The starting design is an 83-residue minibinder that lays two helices, two strands and nearby loops against its target, an SRPBCC family protein.

Target: MPTSNPITVEVESRIEAAPERVWELASDITVPARFSGELQRVEWNDGATQPHVGARFTGHNSNPRIGEWSTTSEVVEVAAPHSFVWQVLGPEEPVATWRFDLVPESLETTLLRHRVRTGPGHTPLDEFIANNPEKKDKALRAREEALRTNMRATVDGIREVCEGEAPFRR

Starting design: SDEEERAAEQERKLKRLKKAAKRLRKLSKELGFELHLQYMPAQGDMQLYVKLKDSVSEEDRKEIKEIMLEIIQLFYEVFVLPN

Modelled complex:
């Protein structure tokens, strides 16, 4: 079994909106699809309509070069309006843990944090690195950069939606 | 040009990836084993695992493993660390 290579990435954005408004977007599993070229739709499994611990949801993705695929995730924490945590399911162990955290800075300003920790489940990246050890640093940096770019797009997209409503605020 | 040659090489690798994936899916149906193959190119990652039945021969196990390694190698070369 090859060596594990876990990665942690965090981004954040200060948003001029109330924590409750930011929460509505951050806890809505369909929102990231609005800012992704690959994620096309997301639905709750088994009739769920809102996040709750143990609820599962499926993301459906496409890329014109590789085709279509899906991922399944399970909610592991919901503490409105402060935190939403989910894990991407793997064969025996989760392969990633994702979260949003909201820190109120005022009634109308929220710090939105978004974090991923990969693993603990074994991944093909570990196998690639084992077979291409000279490319380890490049592969890990490429993986981290891809995650950071996607996560930045999501938090900035949420900020733009919230702040596009700014004329409504007094 | 070098740019055209790089693009052609990447396209060849992508075709090989798709062919290897198709073959692995066909083997999964023929031999009745579980296969999970998911790409996440914008995230620089993928998932690939199989659950083989005890009845699968050692020769087939070797072929399945070789195809899996080829898929992994080609995915990373095309989508994560392109030339």
């Amino acid at each position: 079994m090859p060596t594990s290579n876990p990665i942690t990435v965090e981004v954040e954005s200060r948003i001029e909106a109330a924590p409750e408004r930011v929460w509505e977007l951050a806890s809505d599993i369909t929102v990231p699809a609005r800012f992704s070229g690959e994620l096309q739709r997301v639905e709750w499994n088994d009739g769920a309509t809102q996040p709750h611990v143990g609820a599962r949801f499926t993301g459906h993705n496409s890329n014109p070069r590789i085709g279509e695929w899906s991922t399944t995730s399970e909610v592991v924490e919901v503490a409105a309006p402060h935190s939403f945590v989910w894990q991407v399911l793997g064969p025996e162990e989760p392969v990633a843990t994702w979260r949003f955290d909201l820190v109120p800075e005022s009634l109308e300003t929220t710090l939105l944090r978004h974090r991923v920790r990969t693993g603990p489940g074994h991944t093909p990246l570990d196998e690639f690195i084992a077979n291409n050890p000279e490319k380890k640093d490049k592969a890990l940096r490429a993986r981290e950069e891809a995650l950071r770019t996607n996560m930045r797009a999501t938090v900035d997209g949420i900020r733009e939606v919230c702040e596009g409503e700014a004329p409504f605020r007094r | 040009s070098d740019e055209e040659e790089r693009a052609a090489e990447q396209e060849r690798k992508l075709k090989r990836l798709k062919k290897a994936a198709k073959r692995l899916r066909k083997l999964s149906k023929e031999l009745g084993f579980e296969l999970h193959l998911q790409y996440m190119p914008a995230q620089g990652d993928m998932q690939l695992y199989v659950k083989l039945k005890d009845s699968v021969s050692e020769e087939d196990r070797k072929e399945i493993k070789e195809i899996m390694l080829e898929i992994i190698q080609l995915f990373y070369e095309v989508f994560v660390l392109p030339n």

The binder's first helix meets target R65 and I66, and its first strand runs alongside target W69. The following loop reaches target E38, R143 and N150, while the second strand touches target P91, P124 and R143. The second helix rests on the target helix carrying P124, E127 and F128.

Every structure and effect described here is computed rather than measured. Each trial makes one or more swaps in the incumbent, the best binder so far, and only swaps from an improved variant carry forward.

Q: Claim: the G44E variant and the incumbent are predicted to bind about equally. True or false?

A: False; the variant is predicted to bind worse. In the second strand, glycine only grazes target R143 and A146, whereas glutamate presses against target A142 and A146. Those nonpolar alanines may be poor neighbours for a larger, charged side chain.

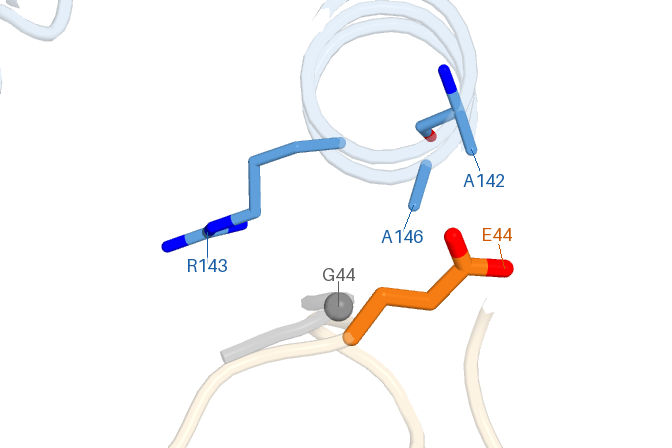
G44E, with the old residue gray, the new one orange, and target A142, R143 and A146 blue. These views use one predicted model apiece and draw its polar contacts as dashes; the text follows the consensus of the predictions, so the two can differ.

Q: What does F79Y do to predicted binding?

A: It impairs predicted binding. Phenylalanine in the second helix lies against target R65 and I66, but tyrosine keeps only I66. The added hydroxyl may shift the ring away from the arginine.

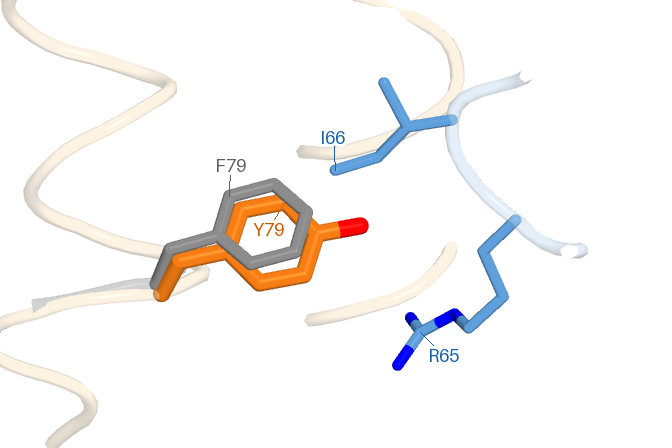
F79Y beside target R65 and I66.

Q: Does G44S hurt or help modelled binding?

A: Neither, so the incumbent stays. Serine settles against target R143, while binder Y76 loses touch with target P124. This position seems to tolerate a small, neutral residue better than glutamate.

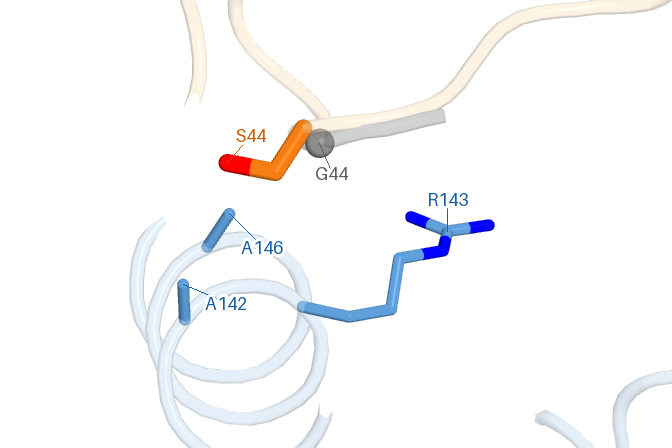
G44S with target A142, R143 and A146.

Q: Is the I72R variant predicted to hold the target more tightly?

A: No; its predicted grip loosens. Isoleucine in the second helix nestles against target P124, E127 and F128. Arginine loses F128, suggesting that a branched, hydrophobic side chain suits this aromatic neighbour better.

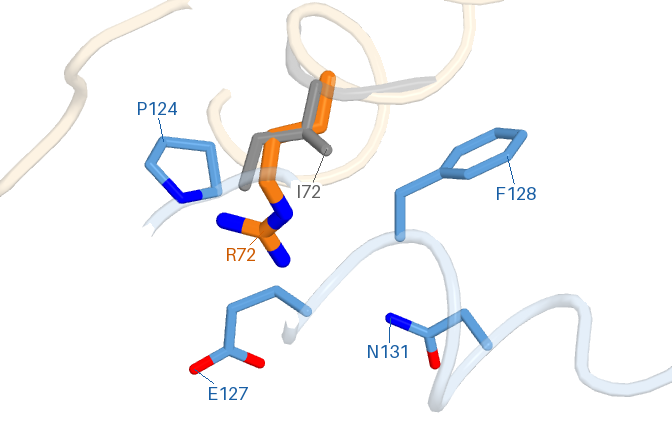
I72R near target P124, E127, F128 and N131.

Q: Is M40S expected to increase affinity?

A: Yes, an increase is expected, and M40S joins the incumbent. Methionine in the first strand merely brushes target E38, W69 and T71. Serine hydrogen-bonds to E38 and sits against W69, while binder P41 gains contact with target I66. A short hydroxyl donor appears well matched to the target's carboxylate.

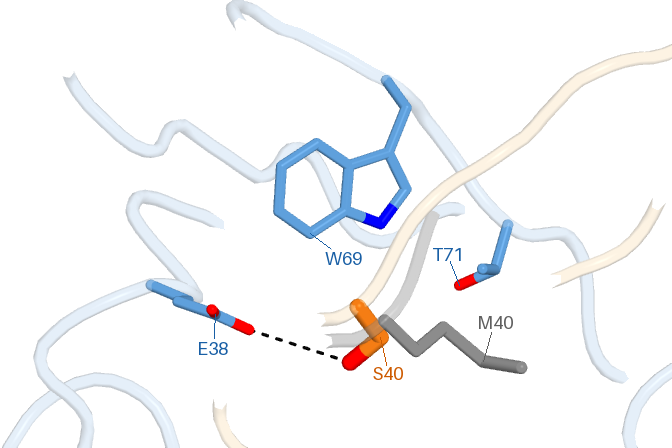
M40S beside target E38, W69 and T71.

Q: Would you expect A42K with Q73E to help the binder engage the target?

A: No, the pair is expected to hinder engagement. Lysine in the loop keeps alanine's backbone hydrogen bonds to target E38 and N150. Glutamate in the second helix, like glutamine, touches target F128 and hydrogen-bonds to target N132. These unchanged contacts do not explain the decline.

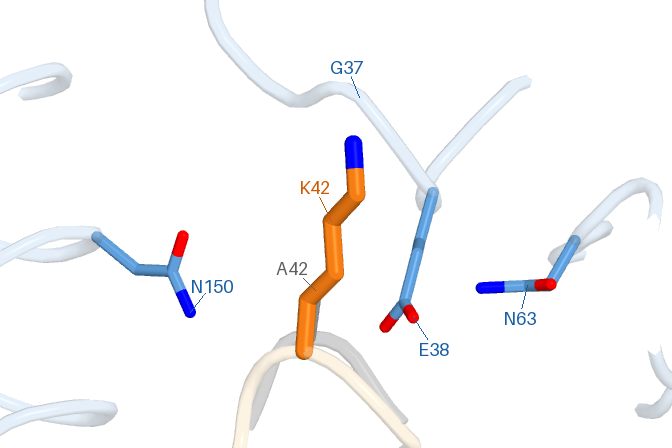
A42K with target E38, N63 and N150.

Q: Claim: a variant with Q73H and L81S is predicted to bind about as well as the incumbent. True or false?

A: False; predicted binding is far worse. Histidine stays against target F128 but drops the hydrogen bond to target N132. Near the binder's end, leucine spans target F128, K135, K138 and A139, whereas serine scarcely reaches the last two. Either loss could outweigh gains elsewhere, including a salt bridge from binder E77 to target K135.

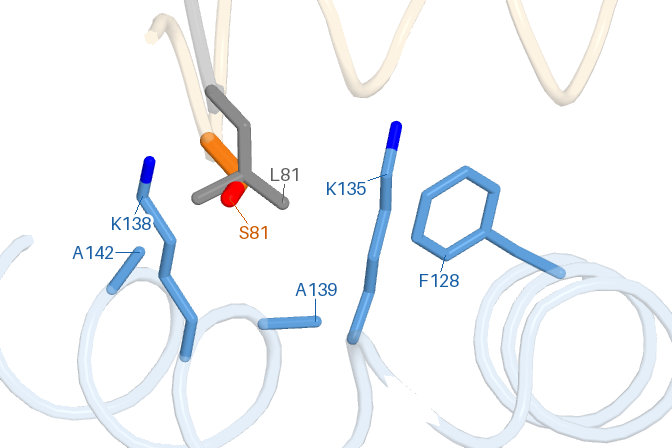
L81S near target F128, K135, K138 and A139.

Q: What does Y39L do to computed binding?

A: It impairs computed binding. In the first strand, leucine preserves tyrosine's contact with target I66 and backbone hydrogen bond to target W69. Binder L17 loses target I66, which may matter, but other contacts form and the cause is unclear.

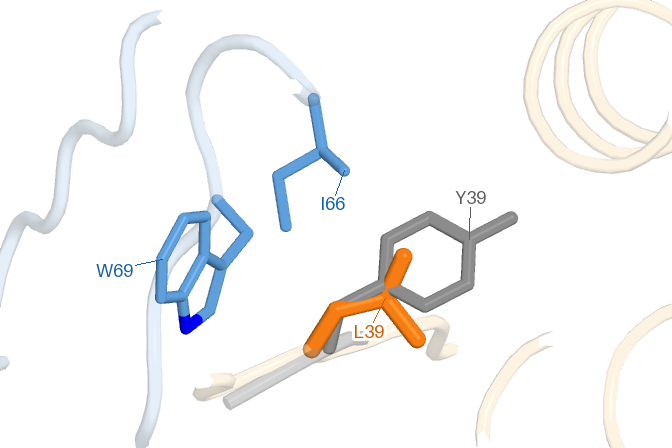
Y39L beside target I66 and W69.

Q: Do Y39M and Y49W together hurt or help predicted binding?

A: They help, and both enter the incumbent. Methionine keeps target I66 but loses the backbone hydrogen bond to target W69. In the second strand, tryptophan covers target G90 as well as the P91 that tyrosine touched. Its broader ring may offset several lost contacts, including binder A42's backbone bond to target N150, but neither swap is tested alone.

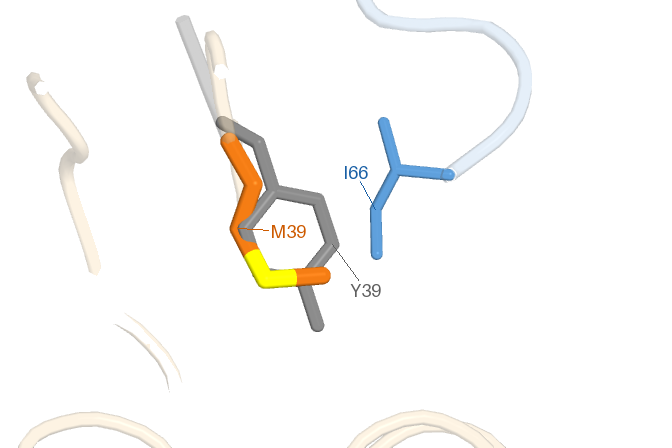
Y39M next to target I66.

Q: Is a variant with D45T and W49I predicted to hold on more tightly?

A: No; its predicted grip loosens greatly. Threonine in the second strand still touches target R143 but cannot form aspartate's salt bridge. Isoleucine keeps target P91 and gives up target G90. Both the missing charge and the smaller surface could contribute.

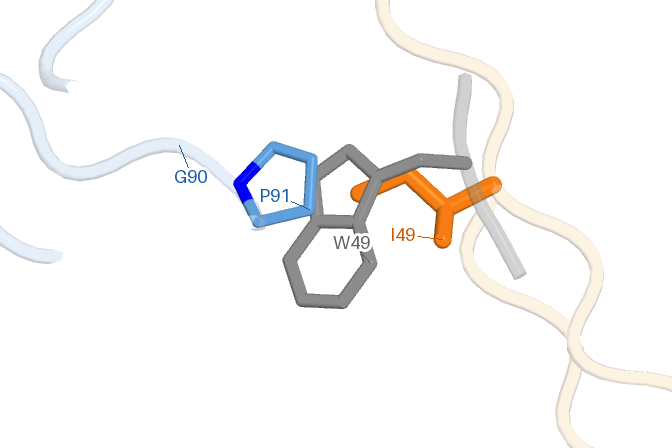
W49I with target G90 and P91.

Q: Are L14K and Q43S together expected to increase affinity?

A: No; a large decrease is expected. In the first helix, leucine only skims target R65 and I66, and lysine brings a like charge close to that arginine. In the loop, serine keeps the backbone bond to target R143 but loses glutamine's hydrogen bond and packing with target N150. Binder K18 and F79 also let go of target R65. Repulsion and lost contacts may share the blame.

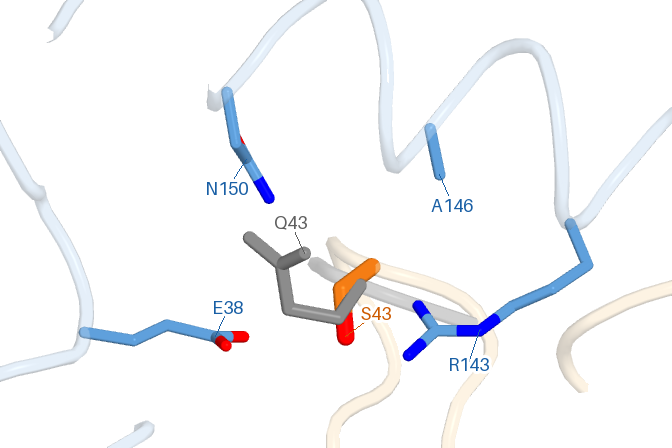
Q43S among target E38, R143, A146 and N150.

Q: Would you expect I72K to help engagement?

A: No, it is expected to hinder it. Lysine forms a salt bridge with target E127 but loses isoleucine's contact with target F128, and binder L69 parts from E127. As with arginine, charge seems a poor substitute for hydrophobic packing here.

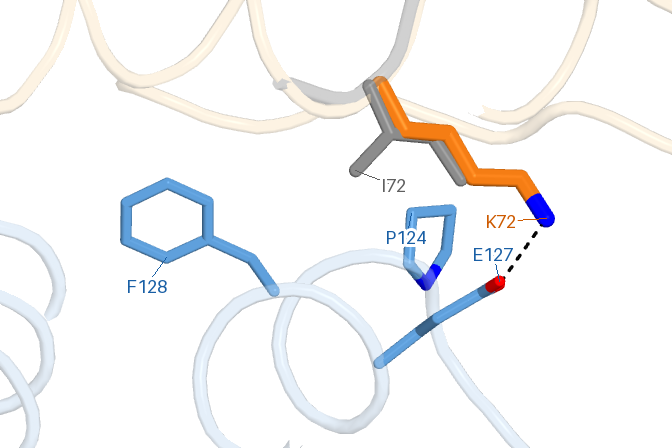
I72K beside target P124, E127 and F128.

Q: Claim: the S40N variant and the incumbent are predicted to bind about equally. True or false?

A: False; the variant is predicted to bind far worse. Asparagine still meets target W69 but lacks serine's hydrogen bond to target E38, although neighbouring binder residues gain contacts. Methionine lacks that bond too, suggesting that serine's short reach places a donor just where it is needed.

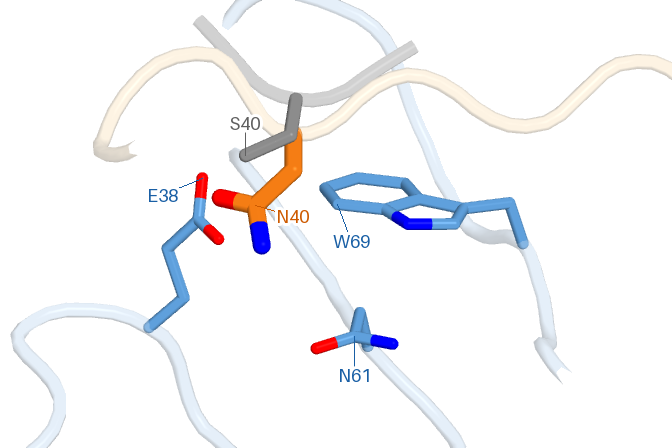
S40N with target E38, N61 and W69.

Q: What do K51F and L81Q together do to modelled binding?

A: They severely impair modelled binding. Phenylalanine in the second strand rests on target P91, which lysine hardly reaches. Glutamine retains target K138 and A139 but loses leucine's contacts with target F128 and K135. Both trials replacing binder L81 fare very badly, which points to the leucine, though each includes another swap.

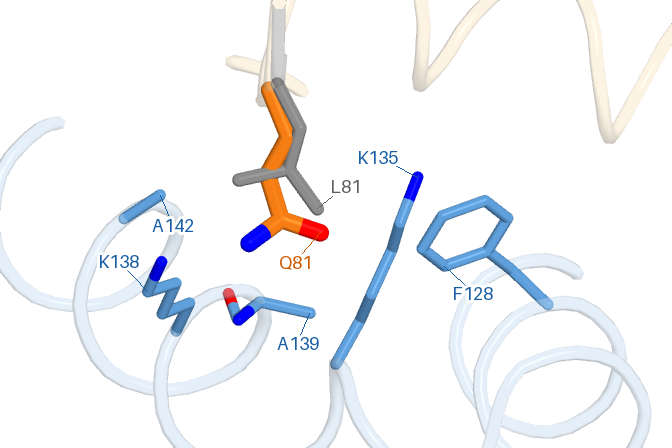
L81Q near target F128, K135, K138 and A139.

Q: Does P41T hurt or help predicted binding?

A: It hurts, by a wide margin. The loop proline sits against target N63 and I66. Threonine keeps I66 and hydrogen-bonds to target E38 and N63, so the contacts alone do not explain the drop. Proline's rigid ring may help shape the loop.

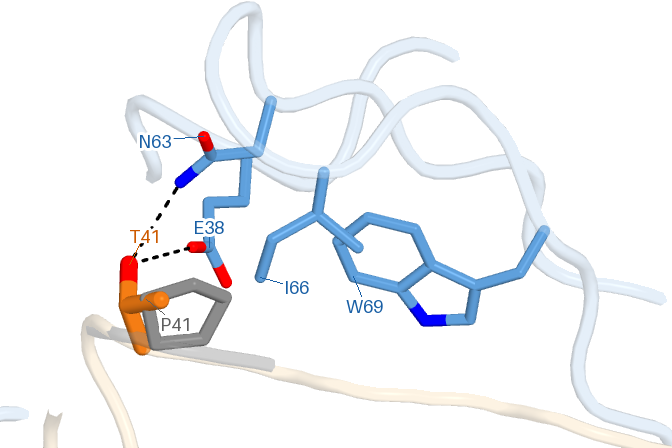
P41T among target E38, N63, I66 and W69.

Q: Is the P41Q variant predicted to hold the target more tightly?

A: No; its predicted grip weakens. Glutamine trades proline's packing against target N63 and I66 for a hydrogen bond to N63 and a backbone bond to target E38. Again, new polar bonds may not repay a more flexible loop.

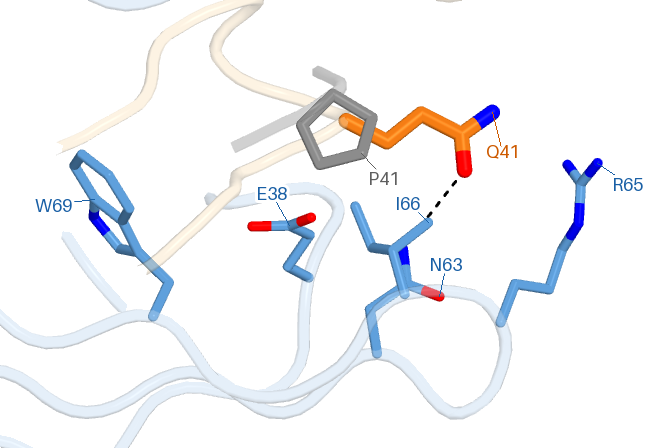
P41Q with target E38, N63 and I66.

Q: Is Q38A expected to increase affinity?

A: Yes, an increase is expected, and the variant becomes the incumbent. Alanine in the first strand stays against target W69 but gives up glutamine's hydrogen bond to the backbone of target S70. No new contact explains the gain; perhaps a methyl group fits beside the ring without the cost of ordering a long side chain.

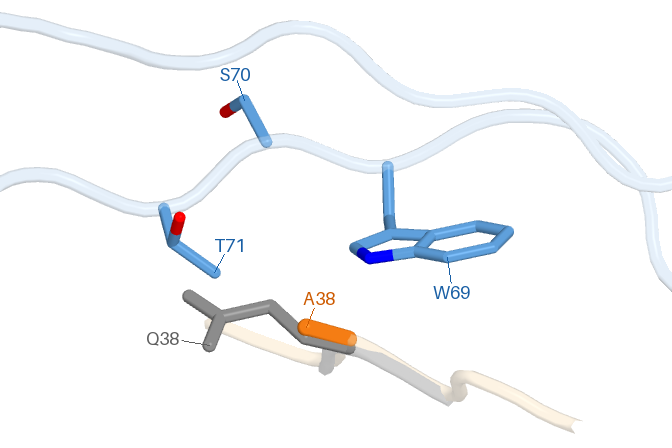
Q38A beside target W69, S70 and T71.

The best design overall carries Q38A, Y39M, M40S and Y49W, and is predicted to bind far better than the start.

Final design: SDEEERAAEQERKLKRLKKAAKRLRKLSKELGFELHLAMSPAQGDMQLWVKLKDSVSEEDRKEIKEIMLEIIQLFYEVFVLPN

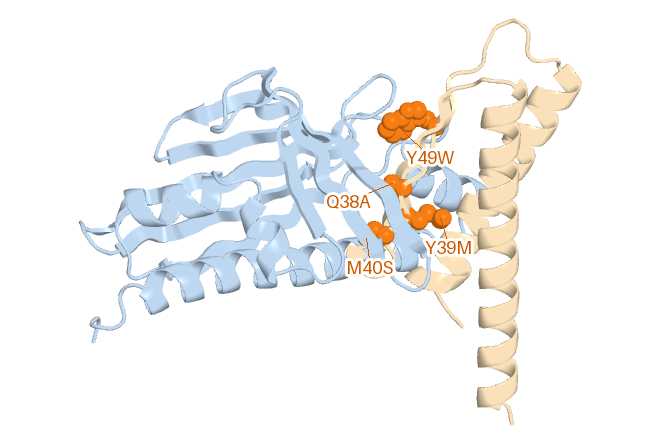
The final complex, with the target pale blue, the binder pale orange and the side chains that differ from the start as orange spheres.

Against this target, the predictions favor small binder residues beside target W69: alanine at 38 and serine at 40, the latter bonding to target E38. They also favor methionine at 39 paired with tryptophan at 49, proline at 41, and glycine or serine at 44. In the second helix, they prefer hydrophobic isoleucine at 72 against target F128, and phenylalanine at 79 against target R65.

Less certainly, since the evidence comes from paired swaps, they favor keeping binder L81 against target F128 and K135, binder D45 bridged to target R143, and binder Q43 bonded to target N150. They disfavor glutamate at binder position 44, positive charge at 72 and possibly 14, longer side chains at 40, and trading the proline at 41 for extra hydrogen bonds.